Client: What surface does this minibinder cover on the meromycolate extension acyl carrier protein of Mycobacterium tuberculosis?

Target: MPVTQEEIIAGIAEIIEEVTGIEPSEITPEKSFVDDLDIDSLSMVEIAVQTEDKYGVKIPDEDLAGLRTVGDVVAYIQKLEEENPEAAQALRAKIESENPDAVANVQARLEAESK

Starting binder: NSYRYKVYIRLLNKGKKLSPYELYDMLQQRKSSRIRRLSENTFRLEIDYEGEIYTIEFTLEGIKAESERMAEIILIRMLYRVYYDGEEDVKILQ

The two are predicted to dock like this:
């Protein structure tokens, strides 16, 4: 069972809140780290480091340059899951241990909004 | 597998020395900073820290930075690795 977009968005939003104080409710796939969230270079590095640690991934410096929005990060992590099933299993276990309610919270928000 | 590239750093403040550890610590506690590209691979970073401006020039070897923001991110990531992981891919030219 692959890690969903909703699960990754929730995890990234928590990391962004921890580093910057920005509320998770402001974090959507379309948000640009620079243009919309005003995240400086140090905070961006801290977010990247925590993302790598949380999801058990390594983001090459060249790939980090292309991650302009929250959605770019989410898609990047999903791509790594598809390319490396062992990493996907570790990612799934880590998300479930740290954020057991994350999927339910995101799904509840999405369902509420569709009404 | 290795994302090996090198960062060469020169501190322009006369009479001052700065280790990679001290630079990373300074960046974490900076009030602000400004970066300017000097050439394809070389950038100047001015750091406002504790009421003083520290000016460094750094050169990237083996990696391209398409923007000044990206160059700063690359520098900070390398310094983070030195600070927490003990890596030695940063060269400070004194």
């Amino acid at each position: 069972m692959p890690v969903t977009q909703e699960e990754i968005i929730a995890g990234i939003a928590e990391i962004i809140e921890e580093v910057t104080g920005i509320e998770p409710s402001e974090i959507t796939p379309e948000k640009s780290f620079v243009d919309d969230l005003d995240i400086d270079s140090l905070s961006m590095v801290e977010i990247a480091v925590q993302t790598e640690d949380k999801y058990g991934v390594k983001i090459p410096d060249e790939d980090l340059a292309g991650l302009r929005t929250v959605g770019d990060v989410v898609a990047y992590i999903q791509k790594l899951e598809e390319e490396n099933p062992e990493a996907a299993q570790a990612l799934r276990a880590k998300i479930e241990s740290e954020n057991p309610d994350a999927v339910a919270n995101v799904q509840a928000r999405l369902e509420a909004e569709s009404k | 597998n290795s994302y090996r590239y090198k960062v060469y750093i020169r501190l322009l403040n006369k009479g001052k020395k700065l280790s990679p550890y001290e630079l990373y610590d300074m960046l974490q506690q900076r009030k602000s900073s400004r970066i300017r590209r000097l050439s394809e691979n070389t950038f100047r970073l001015e750091i406002d820290y504790e009421g003083e401006i520290y000016t460094i020039e750094f050169t990237l070897e083996g990696i391209k930075a398409e923007s000044e923001r990206m160059a700063e991110i690359i520098l900070i990531r390398m310094l983070y690795r030195v600070y927490y992981d003990g890596e030695e891919d940063v060269k400070i030219l004194q």

Consultant: A mostly helical face, where the target's nonpolar Leu42, Val45 and Leu64 lie among acidic Asp40, Glu52 and Asp61. The binder's second helix supplies most contacts. All structures and shifts in binding here are predictions, not measurements.

Client: Take Met70→Arg + Ile76→Gly in that helix. Met70 touches target Ala65, and Ile76 covers target Ser41, Leu42 and Val45.

Consultant: This is expected to hurt badly, so the start remains our baseline. The binder has no reliable placement. Glycine probably strips away packing and loosens the helix, though arginine may contribute.

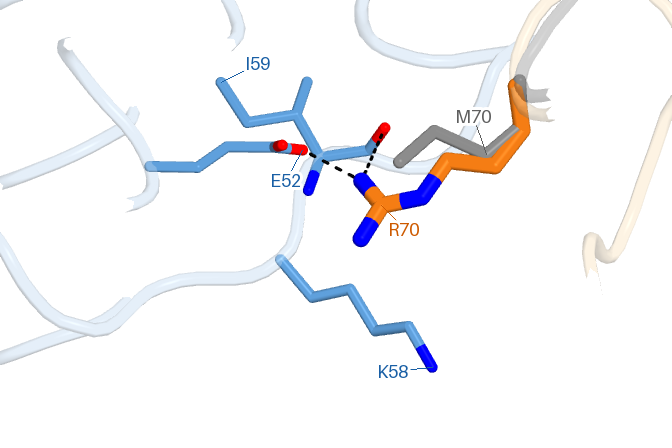
Met70→Arg with target Glu52, Lys58 and Ile59, the old binder overlaid on the new pose (old side chain gray, new orange, target blue). In every panel, a dashed line is a polar contact in that particular model; the text counts only contacts that most of the models share.

Client: And Thr59→Ser + Tyr83→Lys, in the fourth strand and second helix? Neither original steadily touches the target.

Consultant: They are expected to help, and become the baseline. Neither replacement makes steady contact, and binder Ile63 leaves target Asp61, so the contacts don't explain the gain.

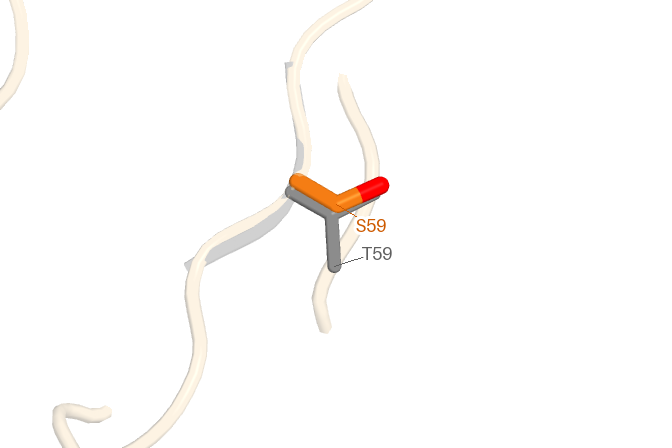
Thr59→Ser, with no target residue near enough to draw.

Client: What about Tyr5→Arg + Ile73→Trp? Loop residue Tyr5 hydrogen-bonds to target Asp61, while second-helix Ile73 meets target Ser41 and Leu64.

Consultant: The pair is expected to hurt severely. No convincing arrangement emerges. Tryptophan may be too bulky here, or the tyrosine may be missed.

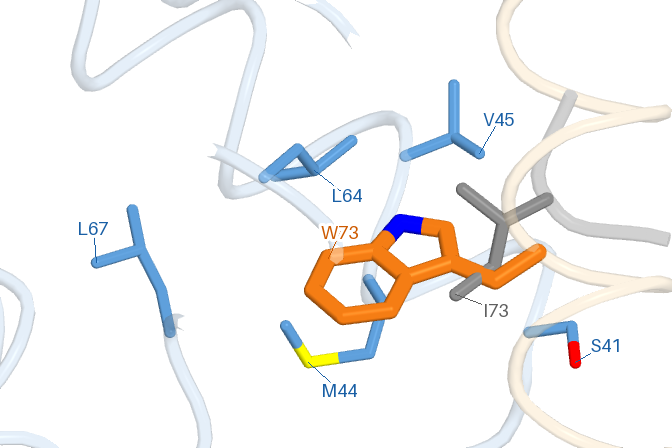
Ile73→Trp with target Ser41, Val45 and Leu64.

Client: Ser2→Arg + Ile76→Asn? Ser2, in a loop, has no lasting contact; Ile76 covers target Leu42 and Val45.

Consultant: That is expected to hurt greatly. The binding mode becomes uncertain, plausibly because a polar amide suits that greasy patch poorly.

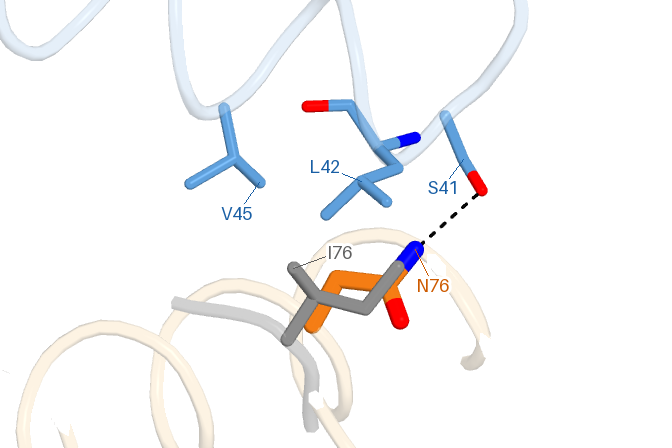
Ile76→Asn with target Ser41, Leu42 and Val45.

Client: Consider Tyr5→Lys + Arg77→Phe. Both originals contact target Asp61. Second-helix Arg77 also reaches the target's Glu52, Val45, Leu64 and Ile59 backbone.

Consultant: I expect it to hurt badly. The binder finds no dependable position. Phenylalanine cannot replace arginine's salt bridges to those acids, a likely cost alongside losing Tyr5.

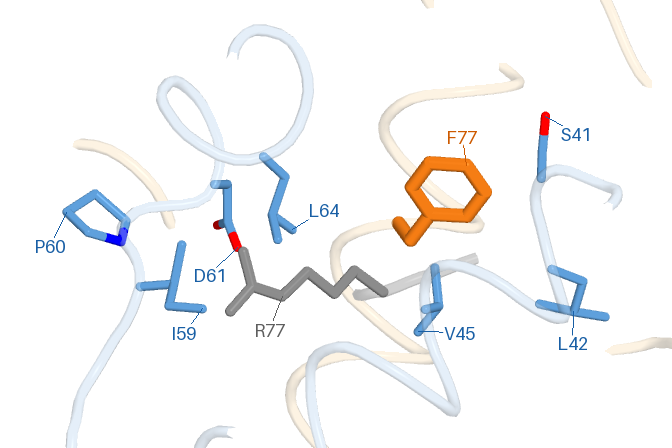
Arg77→Phe with target Val45, Ile59, Asp61 and Leu64.

Client: How about Arg69→Met + Glu72→Gln, in the second helix? Arg69 touches target Val34 and hydrogen-bonds to the Ile39 backbone; Glu72 bonds to target Ser41.

Consultant: Together they are expected to hurt sharply. The complex is poorly defined, perhaps because removing both charges disrupts those hydrogen bonds.

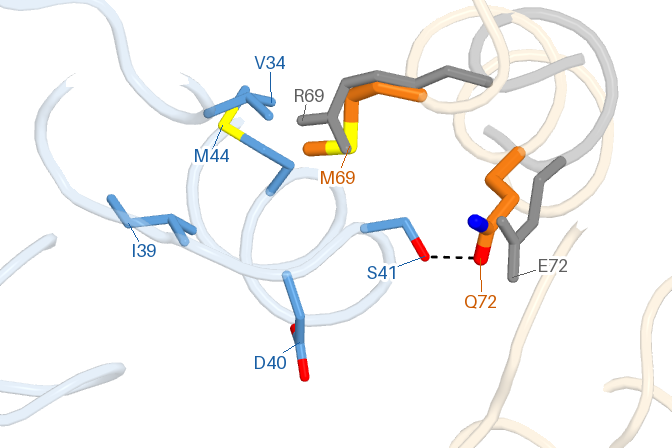
Arg69→Met + Glu72→Gln with target Val34, Ile39 and Ser41.

Client: Arg30→Trp + Ile76→Phe? Loop residue Arg30 forms a salt bridge with target Asp40; Ile76 covers target Ser41, Leu42 and Val45.

Consultant: This design is expected to hurt. Trp30 loses the bridge, and Phe76 keeps Ser41 and Leu42 but misses Val45. Either loss could matter.

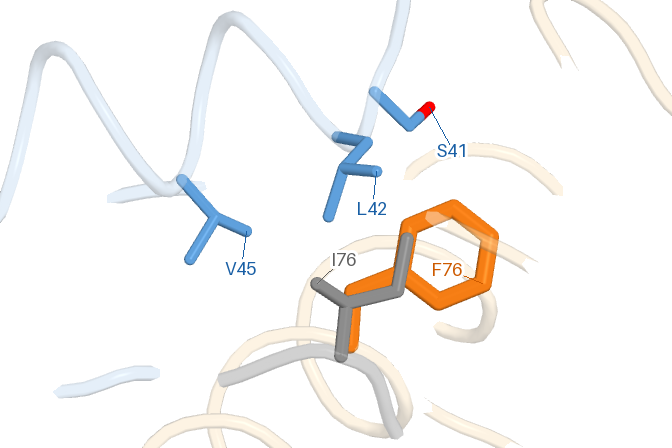
Ile76→Phe with target Ser41, Leu42 and Val45.

Client: What of Gln28→Glu + Ile74→Leu? First-helix Gln28 rests against target Leu42; second-helix Ile74 grazes target Asp61.

Consultant: They are expected to help slightly, and join the baseline. Leu74 settles against Asp61, while Glu28 keeps Leu42 but sits near negatively charged target Glu46. Binder Tyr5 loses its hydrogen bond. The added packing may just outweigh these costs.

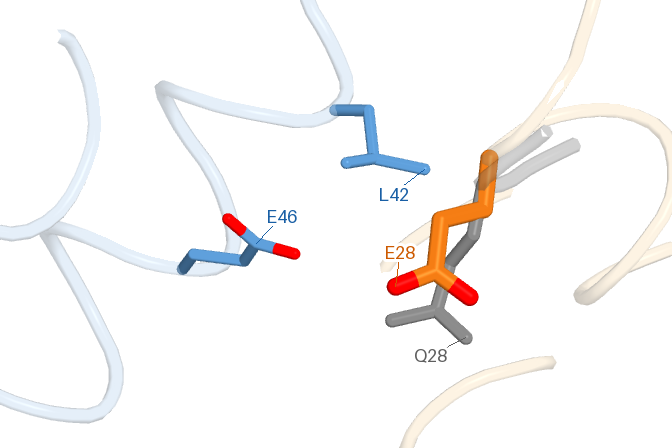
Gln28→Glu with target Leu42 and Glu46.

Client: Ser33→Thr + Arg69→Trp? Ser33, in the second strand, has no steady partner; Arg69 meets target Val34 and Ile39.

Consultant: Little difference is expected, so the baseline stands. Thr33 stays uninvolved, and Trp69 spreads over target Val34, Asp40, Ser41 and Met44. Losing the Ile39 hydrogen bond, and binder Glu28's contact with target Leu42, may offset that coverage.

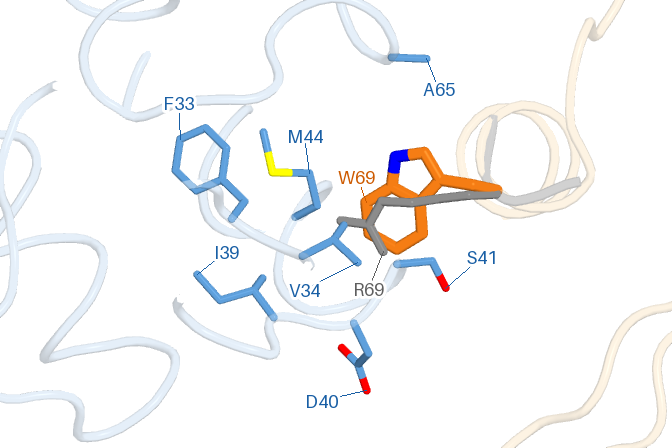
Arg69→Trp with target Val34, Asp40, Ser41 and Met44.

Client: And Ile76→Ser + Tyr80→Leu? Ile76 covers the patch around target Val45, and Tyr80, a helical turn along, touches target Val49.

Consultant: These are expected to hurt heavily. No trustworthy placement remains, probably because smaller side chains cover this nonpolar stretch poorly.

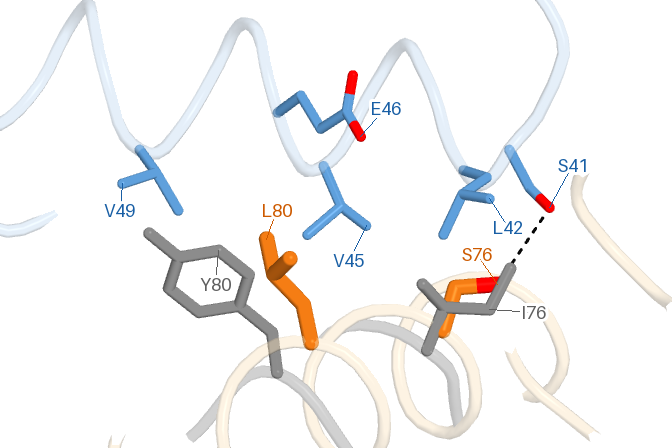
Ile76→Ser + Tyr80→Leu with target Leu42, Val45 and Val49.

Client: Glu28→Arg + Tyr80→His? Glu28 lies on target Leu42 near Glu46, and Tyr80 on target Val49.

Consultant: Binding is expected to stay about level, and neither change is kept. Both contacts persist, and Arg28 adds a salt bridge to Glu46. That bridge may be worth little, or the smaller histidine may cancel it.

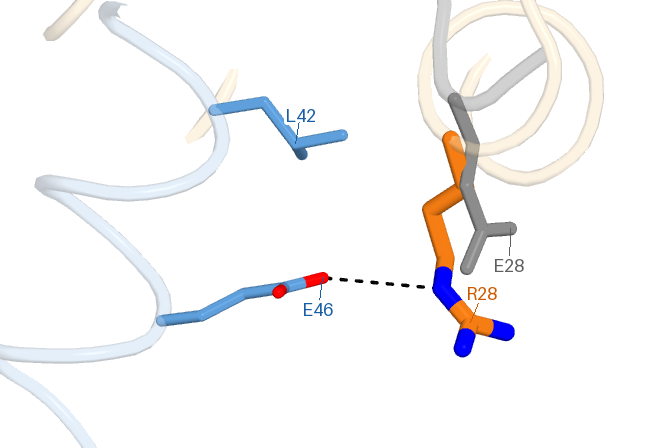
Glu28→Arg with target Leu42 and Glu46.

Client: What about Arg4→Tyr + Arg69→Trp? Loop residue Arg4 has no stable contact; Arg69 meets target Val34 and Ile39.

Consultant: This is expected to help greatly, and becomes the baseline. Tyr4 lies against target Glu62, hydrogen-bonding to it and to the Asp61 backbone. Trp69 covers target Val34, Asp40, Ser41, Met44 and Ala65. Binder Tyr5 and Arg30 gain hydrogen bonds to target Asp61 and Ser41, respectively. Since Trp69 makes little difference alongside Thr33, I infer that Tyr4 matters, alone or through the combination.

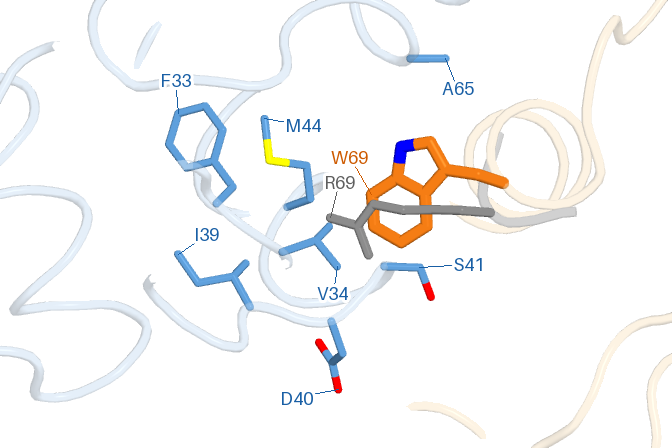
Arg69→Trp with target Val34, Asp40, Met44 and Ala65.

Client: Arg30→Lys + Val82→Ser? Arg30 engages target Asp40 and Ser41; second-helix Val82 has no regular target partner.

Consultant: They are expected to hurt severely. Lys30 keeps the salt bridge but loses the Ser41 hydrogen bond. Arginine's broader tip may be needed to reach both, or serine may destabilize the helix.

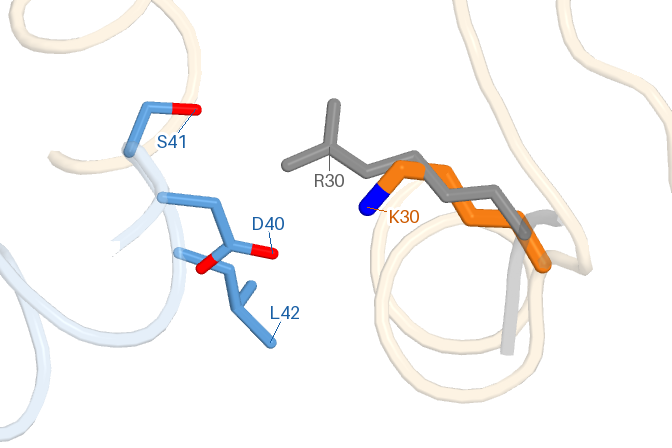
Arg30→Lys with target Asp40, Ser41 and Leu42.

Client: Arg30→Ser + Leu74→Asn? Arg30 has those same partners, and Leu74 leans on target Asp61.

Consultant: Expect this to hurt. Ser30 holds neither partner, Asn74 only brushes Asp61, and binder Tyr4 loses its contacts, suggesting a looser grip on both acidic regions.

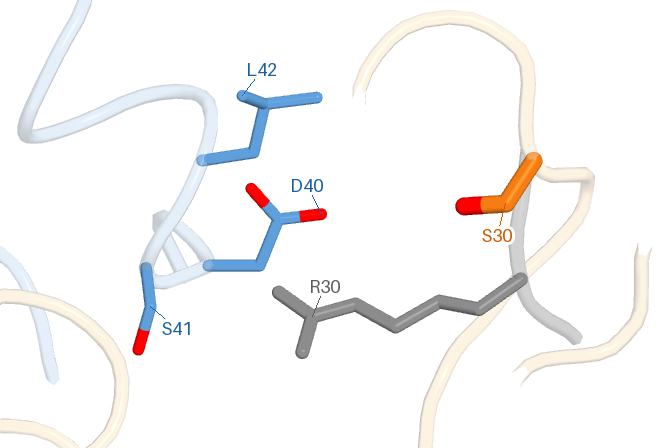
Arg30→Ser with target Asp40, Ser41 and Leu42.

Client: Trp69→Arg + Ile76→Tyr? Trp69 covers the area around target Val34 and Met44; Ile76 meets target Ser41, Leu42 and Val45.

Consultant: That combination is expected to hurt badly. Arg69 regains the bond to target Ile39 but covers less, and binder Tyr4, Tyr5 and Arg30 lose hydrogen bonds. Tyr76 keeps isoleucine's partners, though its bulk may shift the binder.

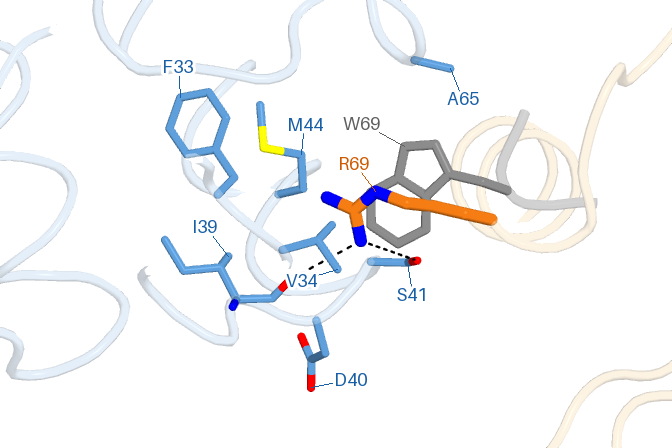
Trp69→Arg with target Val34, Ile39, Ser41 and Met44.

Client: Tyr4→Arg + Glu72→His? Tyr4 bonds to target Asp61 and Glu62, and Glu72 to target Ser41.

Consultant: It is expected to hurt greatly. Arg4 forms a salt bridge with Glu62 and His72 retains Ser41, but binder Tyr5 and Arg30 lose hydrogen bonds. Charge pairing may not replace tyrosine's fit, although histidine could share the blame.

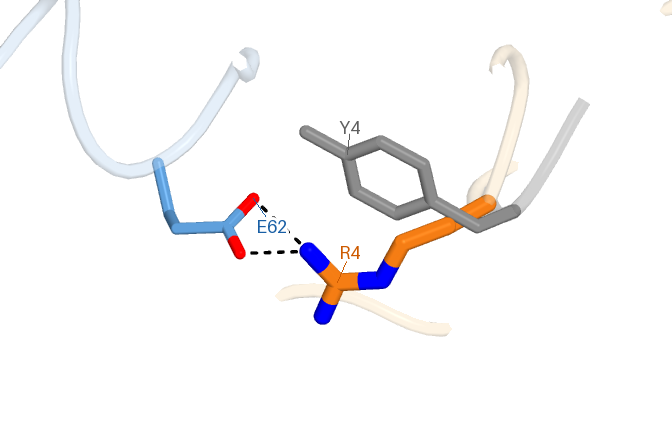
Tyr4→Arg with target Glu62, the old binder overlaid on the new pose.

Client: Which design comes out best?

Consultant: The one carrying Arg4→Tyr + Gln28→Glu + Thr59→Ser + Arg69→Trp + Ile74→Leu + Tyr83→Lys. It is predicted to bind far better than the start, with a confidently modelled interface.

Final binder: NSYYYKVYIRLLNKGKKLSPYELYDMLEQRKSSRIRRLSENTFRLEIDYEGEIYTIEFSLEGIKAESEWMAEILLIRMLYRVKYDGEEDVKILQ

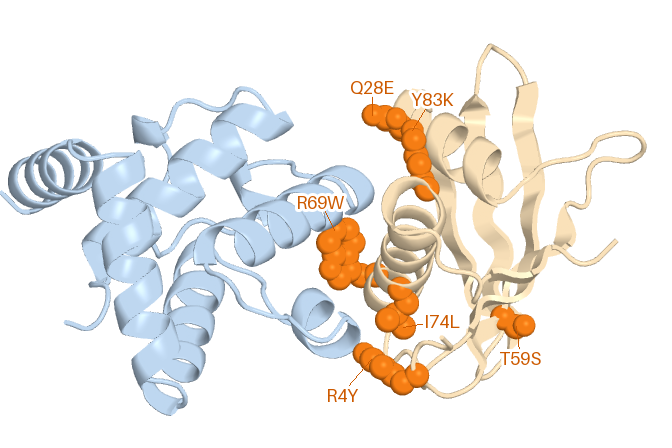
The final complex, with the target pale blue, the binder pale orange and changed side chains as orange spheres.

Client: What does this target want from a binder?

Consultant: The predictions favor a nonpolar helical core with polar anchors around it, though paired changes leave individual contributions uncertain. Binder Ile73 and Ile76 supply medium-sized aliphatic groups around target Val45, flanked by Trp69 over target Met44, Leu74 against target Asp61 and Tyr80 on target Val49.

Around that core, they favor binder Arg30 at target Asp40 and Ser41, binder Glu72 at that same serine, binder Arg77 and Arg81 at target Glu52 and Asp61, and binder Tyr4 and Tyr5 hydrogen-bonding to target Glu62 and Asp61.

They disfavor designs with tiny, polar or aromatic residues at binder position 76, tryptophan at 73, or replacements for Arg30 or Arg77. An extra salt bridge is no guarantee of better predicted binding.